Engineer: The site on the ribonuclease P protein component from Erysipelotrichia mixes hydrophobic side chains with exposed backbone and basic residues. How does a nanobody cover the greasy parts while satisfying the polar groups beside them?

The target sequence is MKKELRVKTNEEFQKIITCGKCKTSHSFVMCYYPTEKERDRIGISVGKKIGNAVIRNKVKRQVRMMVQQSCNFKTGYDYIFIVRTNYLKFDYQKNKNDLSRLYNSVYNR

The starting nanobody is DVQLQASGGGSVQAGGSLRLSCVASQNIDDFVIMGWYRQVPGSQRERVALILFDKIYYAGSVEGRFTISRDNAKNSIYLQMNNLKPEDSAVYYCRAVVDGDYWGQGTQVTVSS

Here is the predicted structure of the unmutated complex.
């Protein structure tokens, strides 16, 4: 995922979480808020309950790949994907399908 | 469904303190977002304080005066409100995001000069 497509600052992250709507799935909470930028930006949050730093970094890398494969970045929203502990109960493909369904619930409207 | 019950509002003179409580109908260990918002009639609901995992965020207007906290054993979140000002008068709502986006019924805070 290109760096310009990432939510990078604490201020940007807070705005989406605070002002945005949130939808949930088995493995994710997805918060989203309108963007004025030409391309959507996506942030990923992995909490300490998921595991140690090695595990959290692995999960973050996996979710970035799912986003790259599932999202078109031209929906008019910025997104934060927050990983729930249930993520660890499912394999990569199941989590990717879960993320895709959640993302498409906003995008296809 | 998660039910959230907010309480602890009331009337107080400027400079006073109040503590708001929000009790969830289930264990809060897995809650992703928990927070307090407030709304004056005719205005948009605004964020006062928010917990995302272990990170805490405050509105600039309340930083240093208000403290959000949680007590997992009691399935509760709290807002300690110190040095209250008339502009803090509002209905205060708790929010939680877990398997859905849930809101409490609100509790009125009135601060008189």
């Amino acid at each position: 995922m290109k760096k310009e497509l990432r939510v990078k600052t604490n201020e940007e992250f807070q705005k989406i979480i605070t002002c945005g709507k949130c939808k949930t799935s088995h493995s994710f909470v997805m918060c989203y808020y309108p963007t004025e930028k030409e391309r959507d930006r996506i942030g990923i949050s992995v909490g300490k309950k998921i595991g140690n730093a090695v595990i959290r970094n692995k999960v973050k890398r996996q979710v970035r790949m799912m986003v790259q494969q599932s999202c078109n970045f031209k929906t008019g929203y910025d997104y934060i994907f927050i990983v729930r502990t249930n993520y660890l109960k499912f394999d990569y493909q199941k989590n990717k399908n879960d993320l895709s369904r959640l993302y498409n619930s906003v995008y296809n409207r | 469904d998660v039910q959230l019950q907010a309480s602890g509002g009331g009337s107080v003179q400027a400079g006073g303190s109040l503590r708001l409580s929000c009790v969830a109908s289930q264990n809060i260990d897995d809650f992703v977002i928990m927070g307090w918002y407030r709304q004056v009639p005719g205005s948009q609901r605004e964020r006062v304080a928010l917990i995302l995992f272990d990170k805490i965020y405050y509105a600039g207007s309340v930083e240093g005066r208000f403290t959000i906290s949680r007590d997992n054993a009691k399935n509760s979140i709290y807002l300690q409100m110190n040095n209250l000002k008339p502009e803090d008068s509002a209905v205060y709502y708790c929010r939680a995001v877990v398997d859905g986006d849930y809101w409490g019924q609100g509790t009125q805070v009135t601060v008189s000069s």

Analyst: Every structure and effect here comes from a computed prediction of the interface, not a measurement. Numbering is sequential along each chain, with no antibody scheme. At the start, the binder's CDR1 and CDR2 loops cover target Ile17 and Ile82, CDR3 reaches target Cys22, and the framework hydrogen-bonds to target Gln14 and Thr18.

Engineer: What does V98G do? In CDR3, Val98 only grazes target Thr24, Val29 and Arg84.

Analyst: It is expected to help, and is kept. Gly98 hydrogen-bonds through its backbone to target Thr24, perhaps because losing the side chain lets the loop approach.

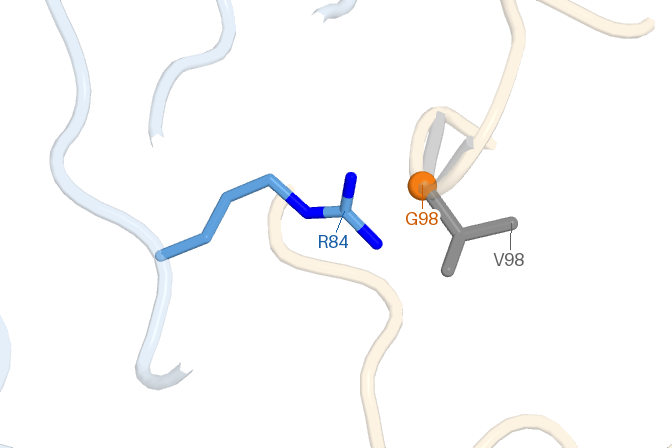
V98G is shown near target Arg84, with the old side chain gray, the new orange and target residues blue. The close-ups each come from a single predicted structure, whose polar contacts are dashed; the text follows the consensus of the predictions, so the two can differ.

Engineer: And V32W? In CDR1, Val32 rests against target Val29 and Ile82.

Analyst: Predicted binding is sharply reduced, so valine stays. The mutant cannot be placed reliably, leaving no contacts to interpret, though tryptophan may simply be too large.

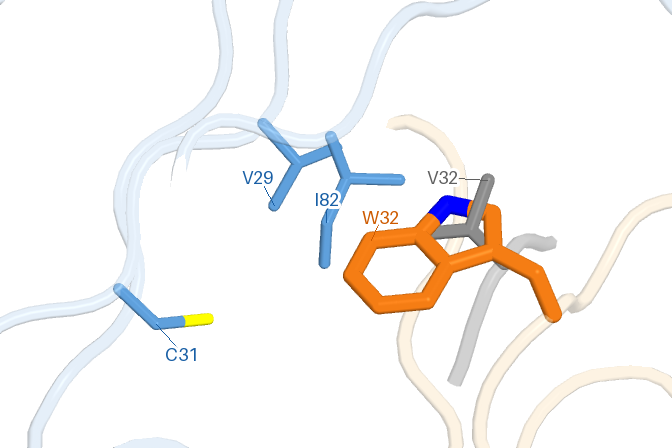
V32W is shown with target Val29, Cys31 and Ile82.

Engineer: What about D99L, where CDR3's Asp99 brushes target Thr24 and Arg84?

Analyst: It is predicted to be deleterious and is dropped. Leu99 gains a backbone hydrogen bond to target Thr24, so the contacts do not explain the loss.

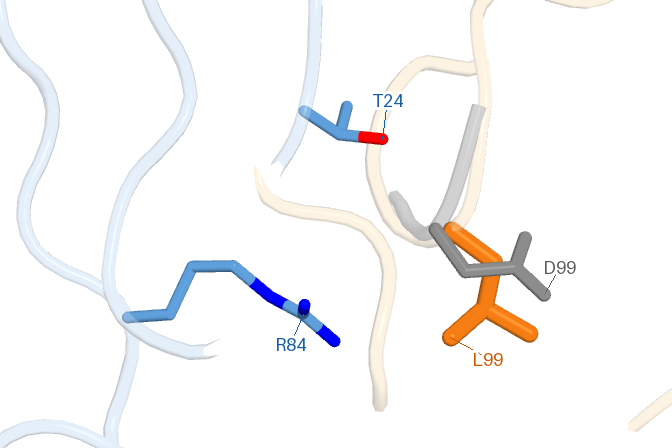
D99L is shown with target Thr24 and Arg84.

Engineer: Asp101 in CDR3 touches target Cys22 and hydrogen-bonds to its backbone. How does D101G fare?

Analyst: It is expected to hurt. Glycine makes no stable contact, and binder Arg95 loses its hydrogen bond to the backbone of target Gly20. The acidic side chain, which stays, probably anchors the loop.

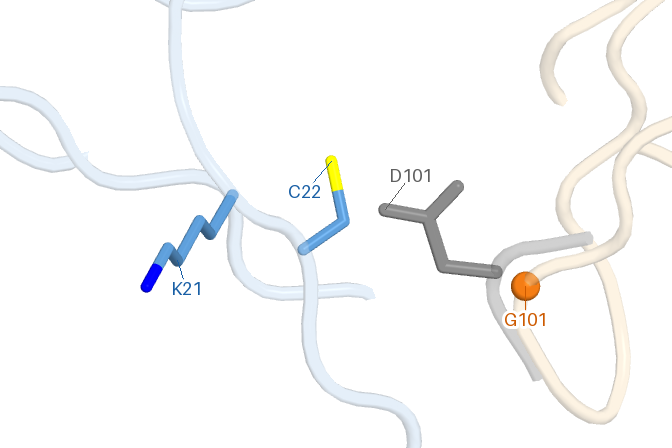
D101G appears beside target Lys21 and Cys22.

Engineer: L52F+D101E changes that aspartate along with CDR2's Leu52, which contacts target Phe13, Ile17 and Ile82. What follows?

Analyst: Predicted binding is improved, and both mutations carry forward. Phe52 lies against target Ile17 and Ile82, while Glu101 preserves the bond to target Cys22. The ring may cover the isoleucines better, but neither mutation can be credited alone.

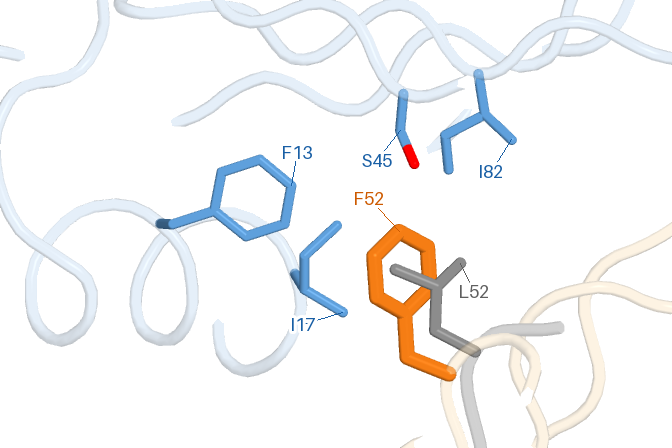
L52F is shown with target Phe13, Ile17, Ser45 and Ile82.

Engineer: What of I33V+Y57Q? CDR1's Ile33 touches target Ile17, and CDR2's Tyr57 touches target Gln14.

Analyst: The pair is predicted to diminish binding greatly and is discarded. Val33 retains its partner and Gln57 hydrogen-bonds to target Gln14, but the binder shifts. Its Asp29 and Arg47 lose their bonds to target Lys49 and Gln14, respectively. Either smaller side chain could have unsettled the fit.

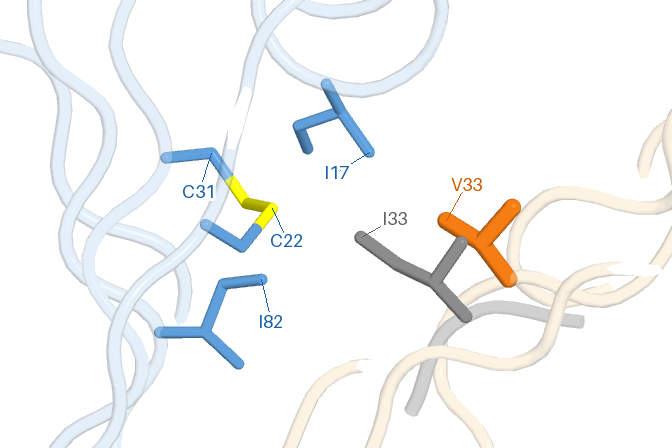
I33V is shown with target Ile17, Cys22, Cys31 and Ile82.

Engineer: And V97L, where CDR3's Val97 sits against target Cys22?

Analyst: It is expected to hurt badly, so Val97 remains. Leucine keeps that contact, but binder Arg95 and Glu101 lose their bonds to the target backbone at Gly20 and Cys22. The longer side chain probably pushes the loop out of position.

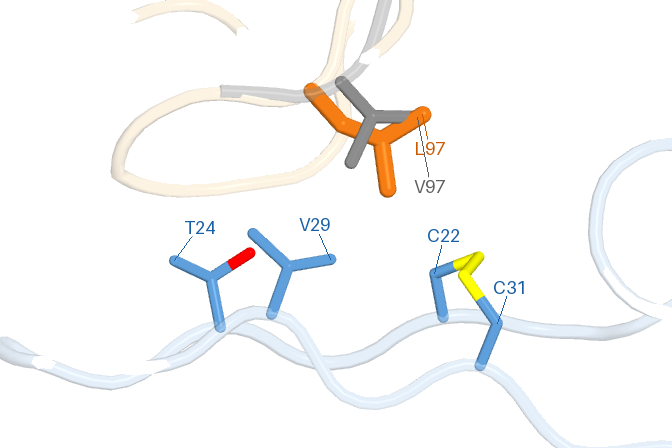
V97L appears among target Cys22, Thr24, Val29 and Cys31.

Engineer: In CDR2, Phe53 contacts target Gly47 and Ile82, and Tyr57 still meets target Gln14. What does F53L+Y57I do?

Analyst: It is predicted to boost binding and becomes the best design so far. Leu53 fits against target Ser45, Gly47 and Ile82, and Ile57 against target Gln14. Binder Asp54 trades its salt bridge with target Lys48 for packing and a hydrogen bond to that residue's backbone. The loop may sit more snugly, though the mutations' contributions cannot be separated.

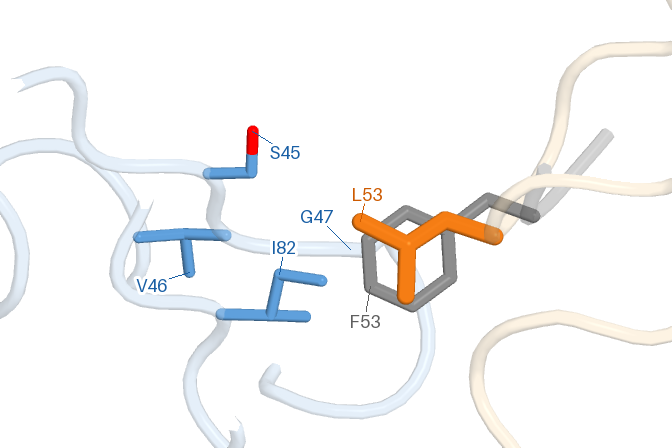
F53L is shown with target Ser45, Val46, Gly47 and Ile82.

Engineer: Suppose L53Y replaces that leucine against target Ser45, Gly47 and Ile82?

Analyst: Predicted binding is reduced, and leucine stays. Tyrosine adds hydrogen bonds to the target backbone at Gly47 and Val83. However, binder Asp54 reverts from its backbone bond to the salt bridge, and binder Arg47 loses its bond to target Thr18. Accommodating the ring may cost more than it gains.

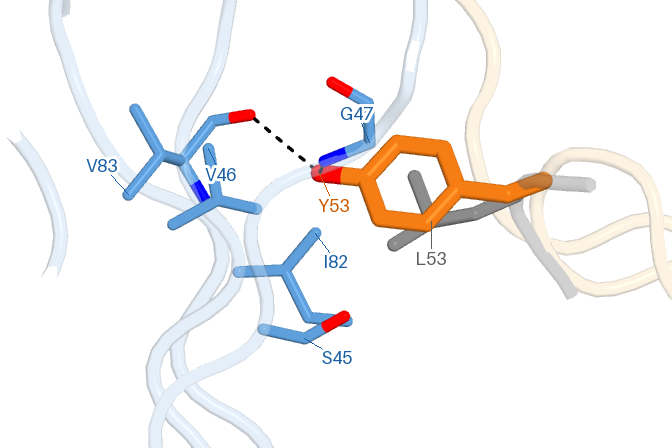
L53Y is shown with target Ser45, Val46, Gly47, Ile82 and Val83.

Engineer: How about G98Y, given the backbone bond from binder Gly98 to target Thr24?

Analyst: This mutation is predicted to be deleterious and is left out. Like the original valine, tyrosine lacks that bond and only skims target Thr24, Val29 and Arg84. This suggests the position needs glycine's small size or flexibility.

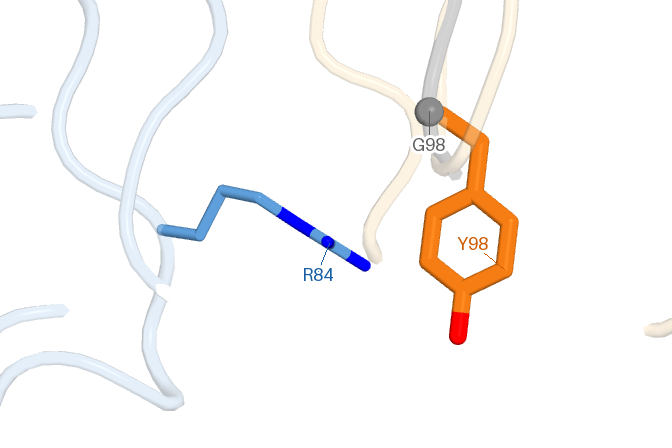
G98Y appears near target Arg84.

Engineer: What happens with F52Y+L53R? Binder Phe52 covers target Ile17 and Ile82, while Leu53 meets target Ser45, Gly47 and Ile82.

Analyst: Predicted binding is greatly reduced, so neither is kept. Tyr52 adds a hydrogen bond to target Ser45, but Arg53 touches only target Gly47, and binder Asp54 loses its hold on target Lys48. Arginine probably suits this partly greasy spot near lysines poorly, although it is not the only change.

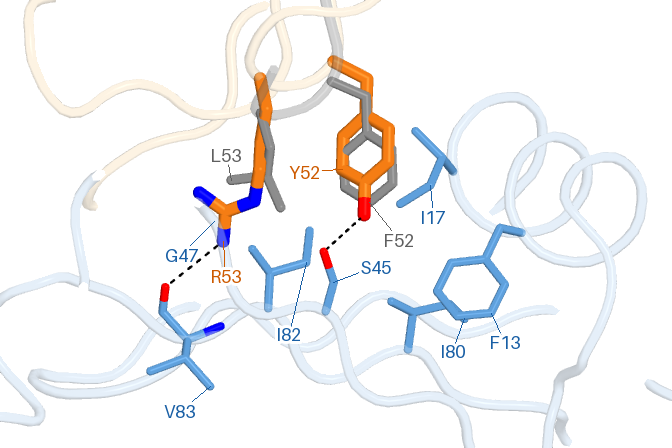
F52Y+L53R is shown with target Phe13, Ile17, Ser45, Gly47, Ile80, Ile82 and Val83.

Engineer: And D29I+D54A? The backbone of CDR1's Asp29 bonds to target Lys49, and CDR2's Asp54 holds target Lys48.

Analyst: The pair is expected to hurt and is dropped. Ile29 keeps the backbone bond, but Ala54 has no lasting contact. Losing that anchor, or negative charge near the lysines, may be responsible.

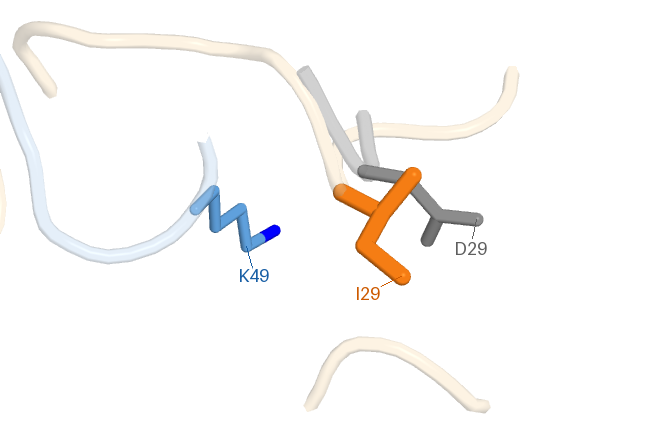
D29I appears beside target Lys49.

Engineer: What about F52Y+L53F, again changing the phenylalanine and leucine that share target Ile82?

Analyst: It is predicted to diminish binding and is set aside. Tyr52 bonds to target Ser45, and Phe53 additionally reaches target Val46. Yet binder Asp54 and Arg47 lose their bonds to target Lys48 and Thr18, as with L53Y, hinting that a ring at 53 disturbs the fit.

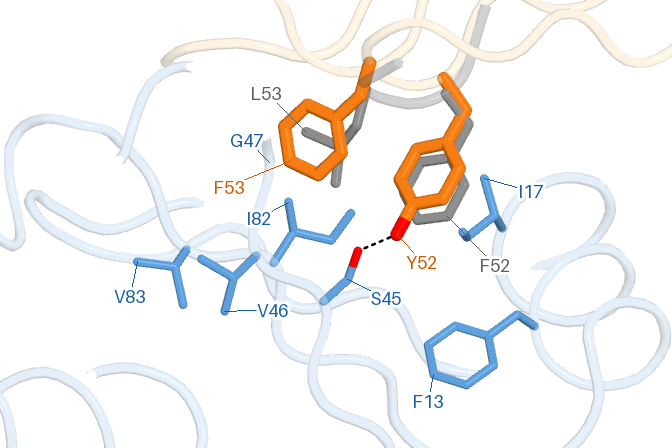
F52Y+L53F is shown with target Phe13, Ile17, Ser45, Val46, Gly47, Ile82 and Val83.

Engineer: F52Y+K55R changes the ring on the target's isoleucines together with CDR2's Lys55, which hardly reaches target Asn10. What is the effect?

Analyst: Predicted binding is essentially unchanged, so the best design so far stands. Tyr52 and Arg55 hydrogen-bond to target Ser45 and Asn10, perhaps merely replacing bonds to water. This points to position 53 in the earlier F52Y pairs, unless Arg55 masks a cost of tyrosine.

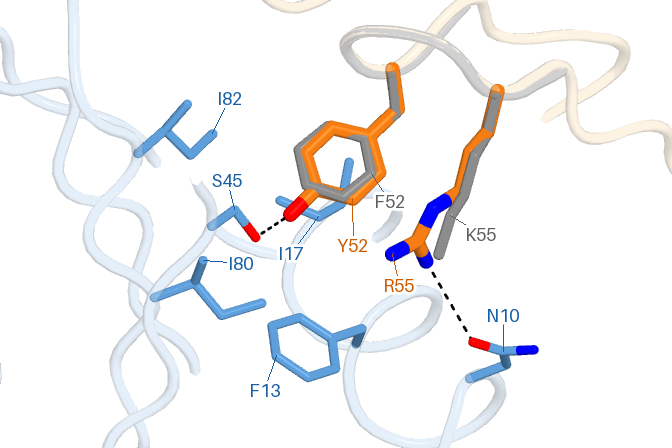
F52Y+K55R is shown with target Asn10, Phe13, Ile17, Ser45, Ile80 and Ile82.

Engineer: And K55L+D99E? Binder Lys55 lightly touches target Asn10, as binder Asp99 does target Thr24 and Arg84.

Analyst: This mutant is predicted to be deleterious and is not kept. Leu55 makes no consistent contact and Glu99 remains peripheral, so the contacts offer little explanation.

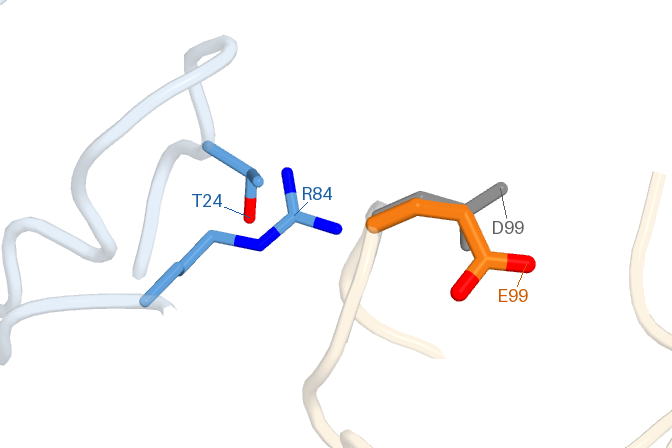
D99E appears with target Thr24 and Arg84.

Engineer: What does D54K do, where binder Asp54 lies against target Lys48 and bonds to its backbone?

Analyst: It is expected to hurt, so aspartate stays. Lys54 finds no stable partner, and binder Leu53 loses contact with target Ser45 and Gly47. Lysine's side chain cannot accept a hydrogen bond, and the target's lysines probably repel it.

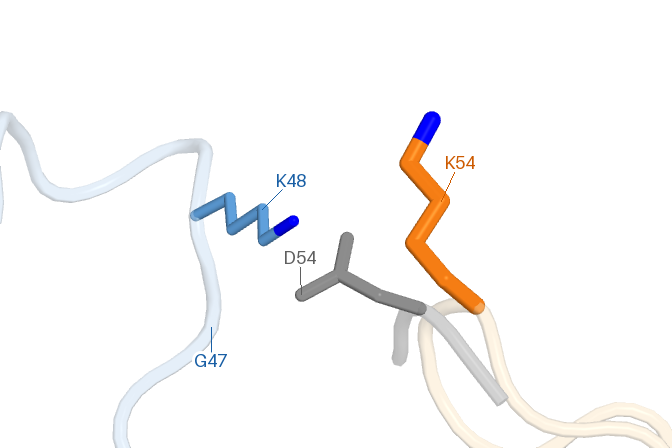
D54K is shown with target Gly47 and Lys48.

Engineer: And I57T, where binder Ile57 leans on target Gln14?

Analyst: It is predicted to be neutral, and isoleucine is retained. Threonine keeps the contact and hydrogen-bonds to target Gln14, while binder Arg47 loses its bond to target Thr18. The changes may cancel.

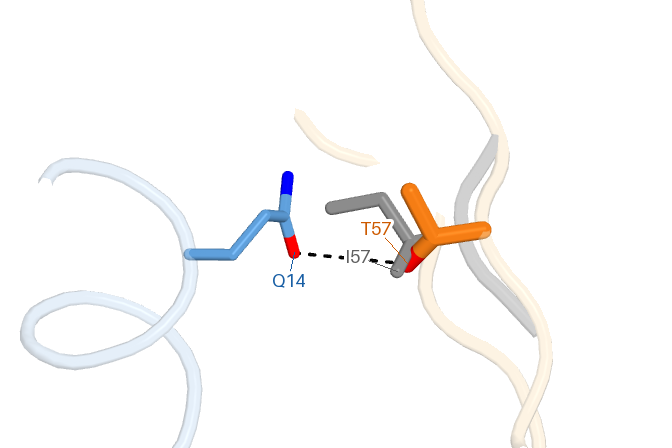
I57T appears beside target Gln14.

Engineer: Which design is best overall?

Analyst: It is V98G+L52F+D101E+F53L+Y57I, with a confidently modelled interface and predicted binding greatly improved over the start.

Its sequence is DVQLQASGGGSVQAGGSLRLSCVASQNIDDFVIMGWYRQVPGSQRERVALIFLDKIIYAGSVEGRFTISRDNAKNSIYLQMNNLKPEDSAVYYCRAVGDGEYWGQGTQVTVSS

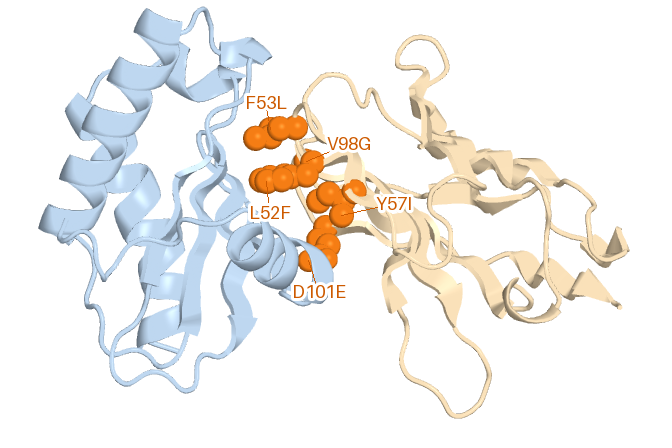
The final complex shows the target in pale blue and the binder in pale orange, with side chains that differ from the start as orange spheres.

Engineer: What does this target want from a binder?

Analyst: The predictions favor a closely fitted hydrophobic center. Binder Val32, Ile33, Phe52 and Leu53 surround target Ile82 and extend over Ile17 and Val29, while binder Val97 meets target Cys22.

Around that center, they favor hydrogen bonds to the target's backbone: binder Asp54 to Lys48, Arg95 to Ile17 and Gly20, and an acid at 101 to Cys22. Glycine at binder position 98 offers its own backbone to target Thr24, and framework Tyr37 and Arg47 hold target Thr18. Binder position 57 accepts isoleucine or threonine.

In the binder, the predictions disfavor extra bulk at 32, 53, 97 and 98, positive charge at 54, leucine at 99 and removal of the acid at 101. A new hydrogen bond is not expected to help when it displaces these existing anchors.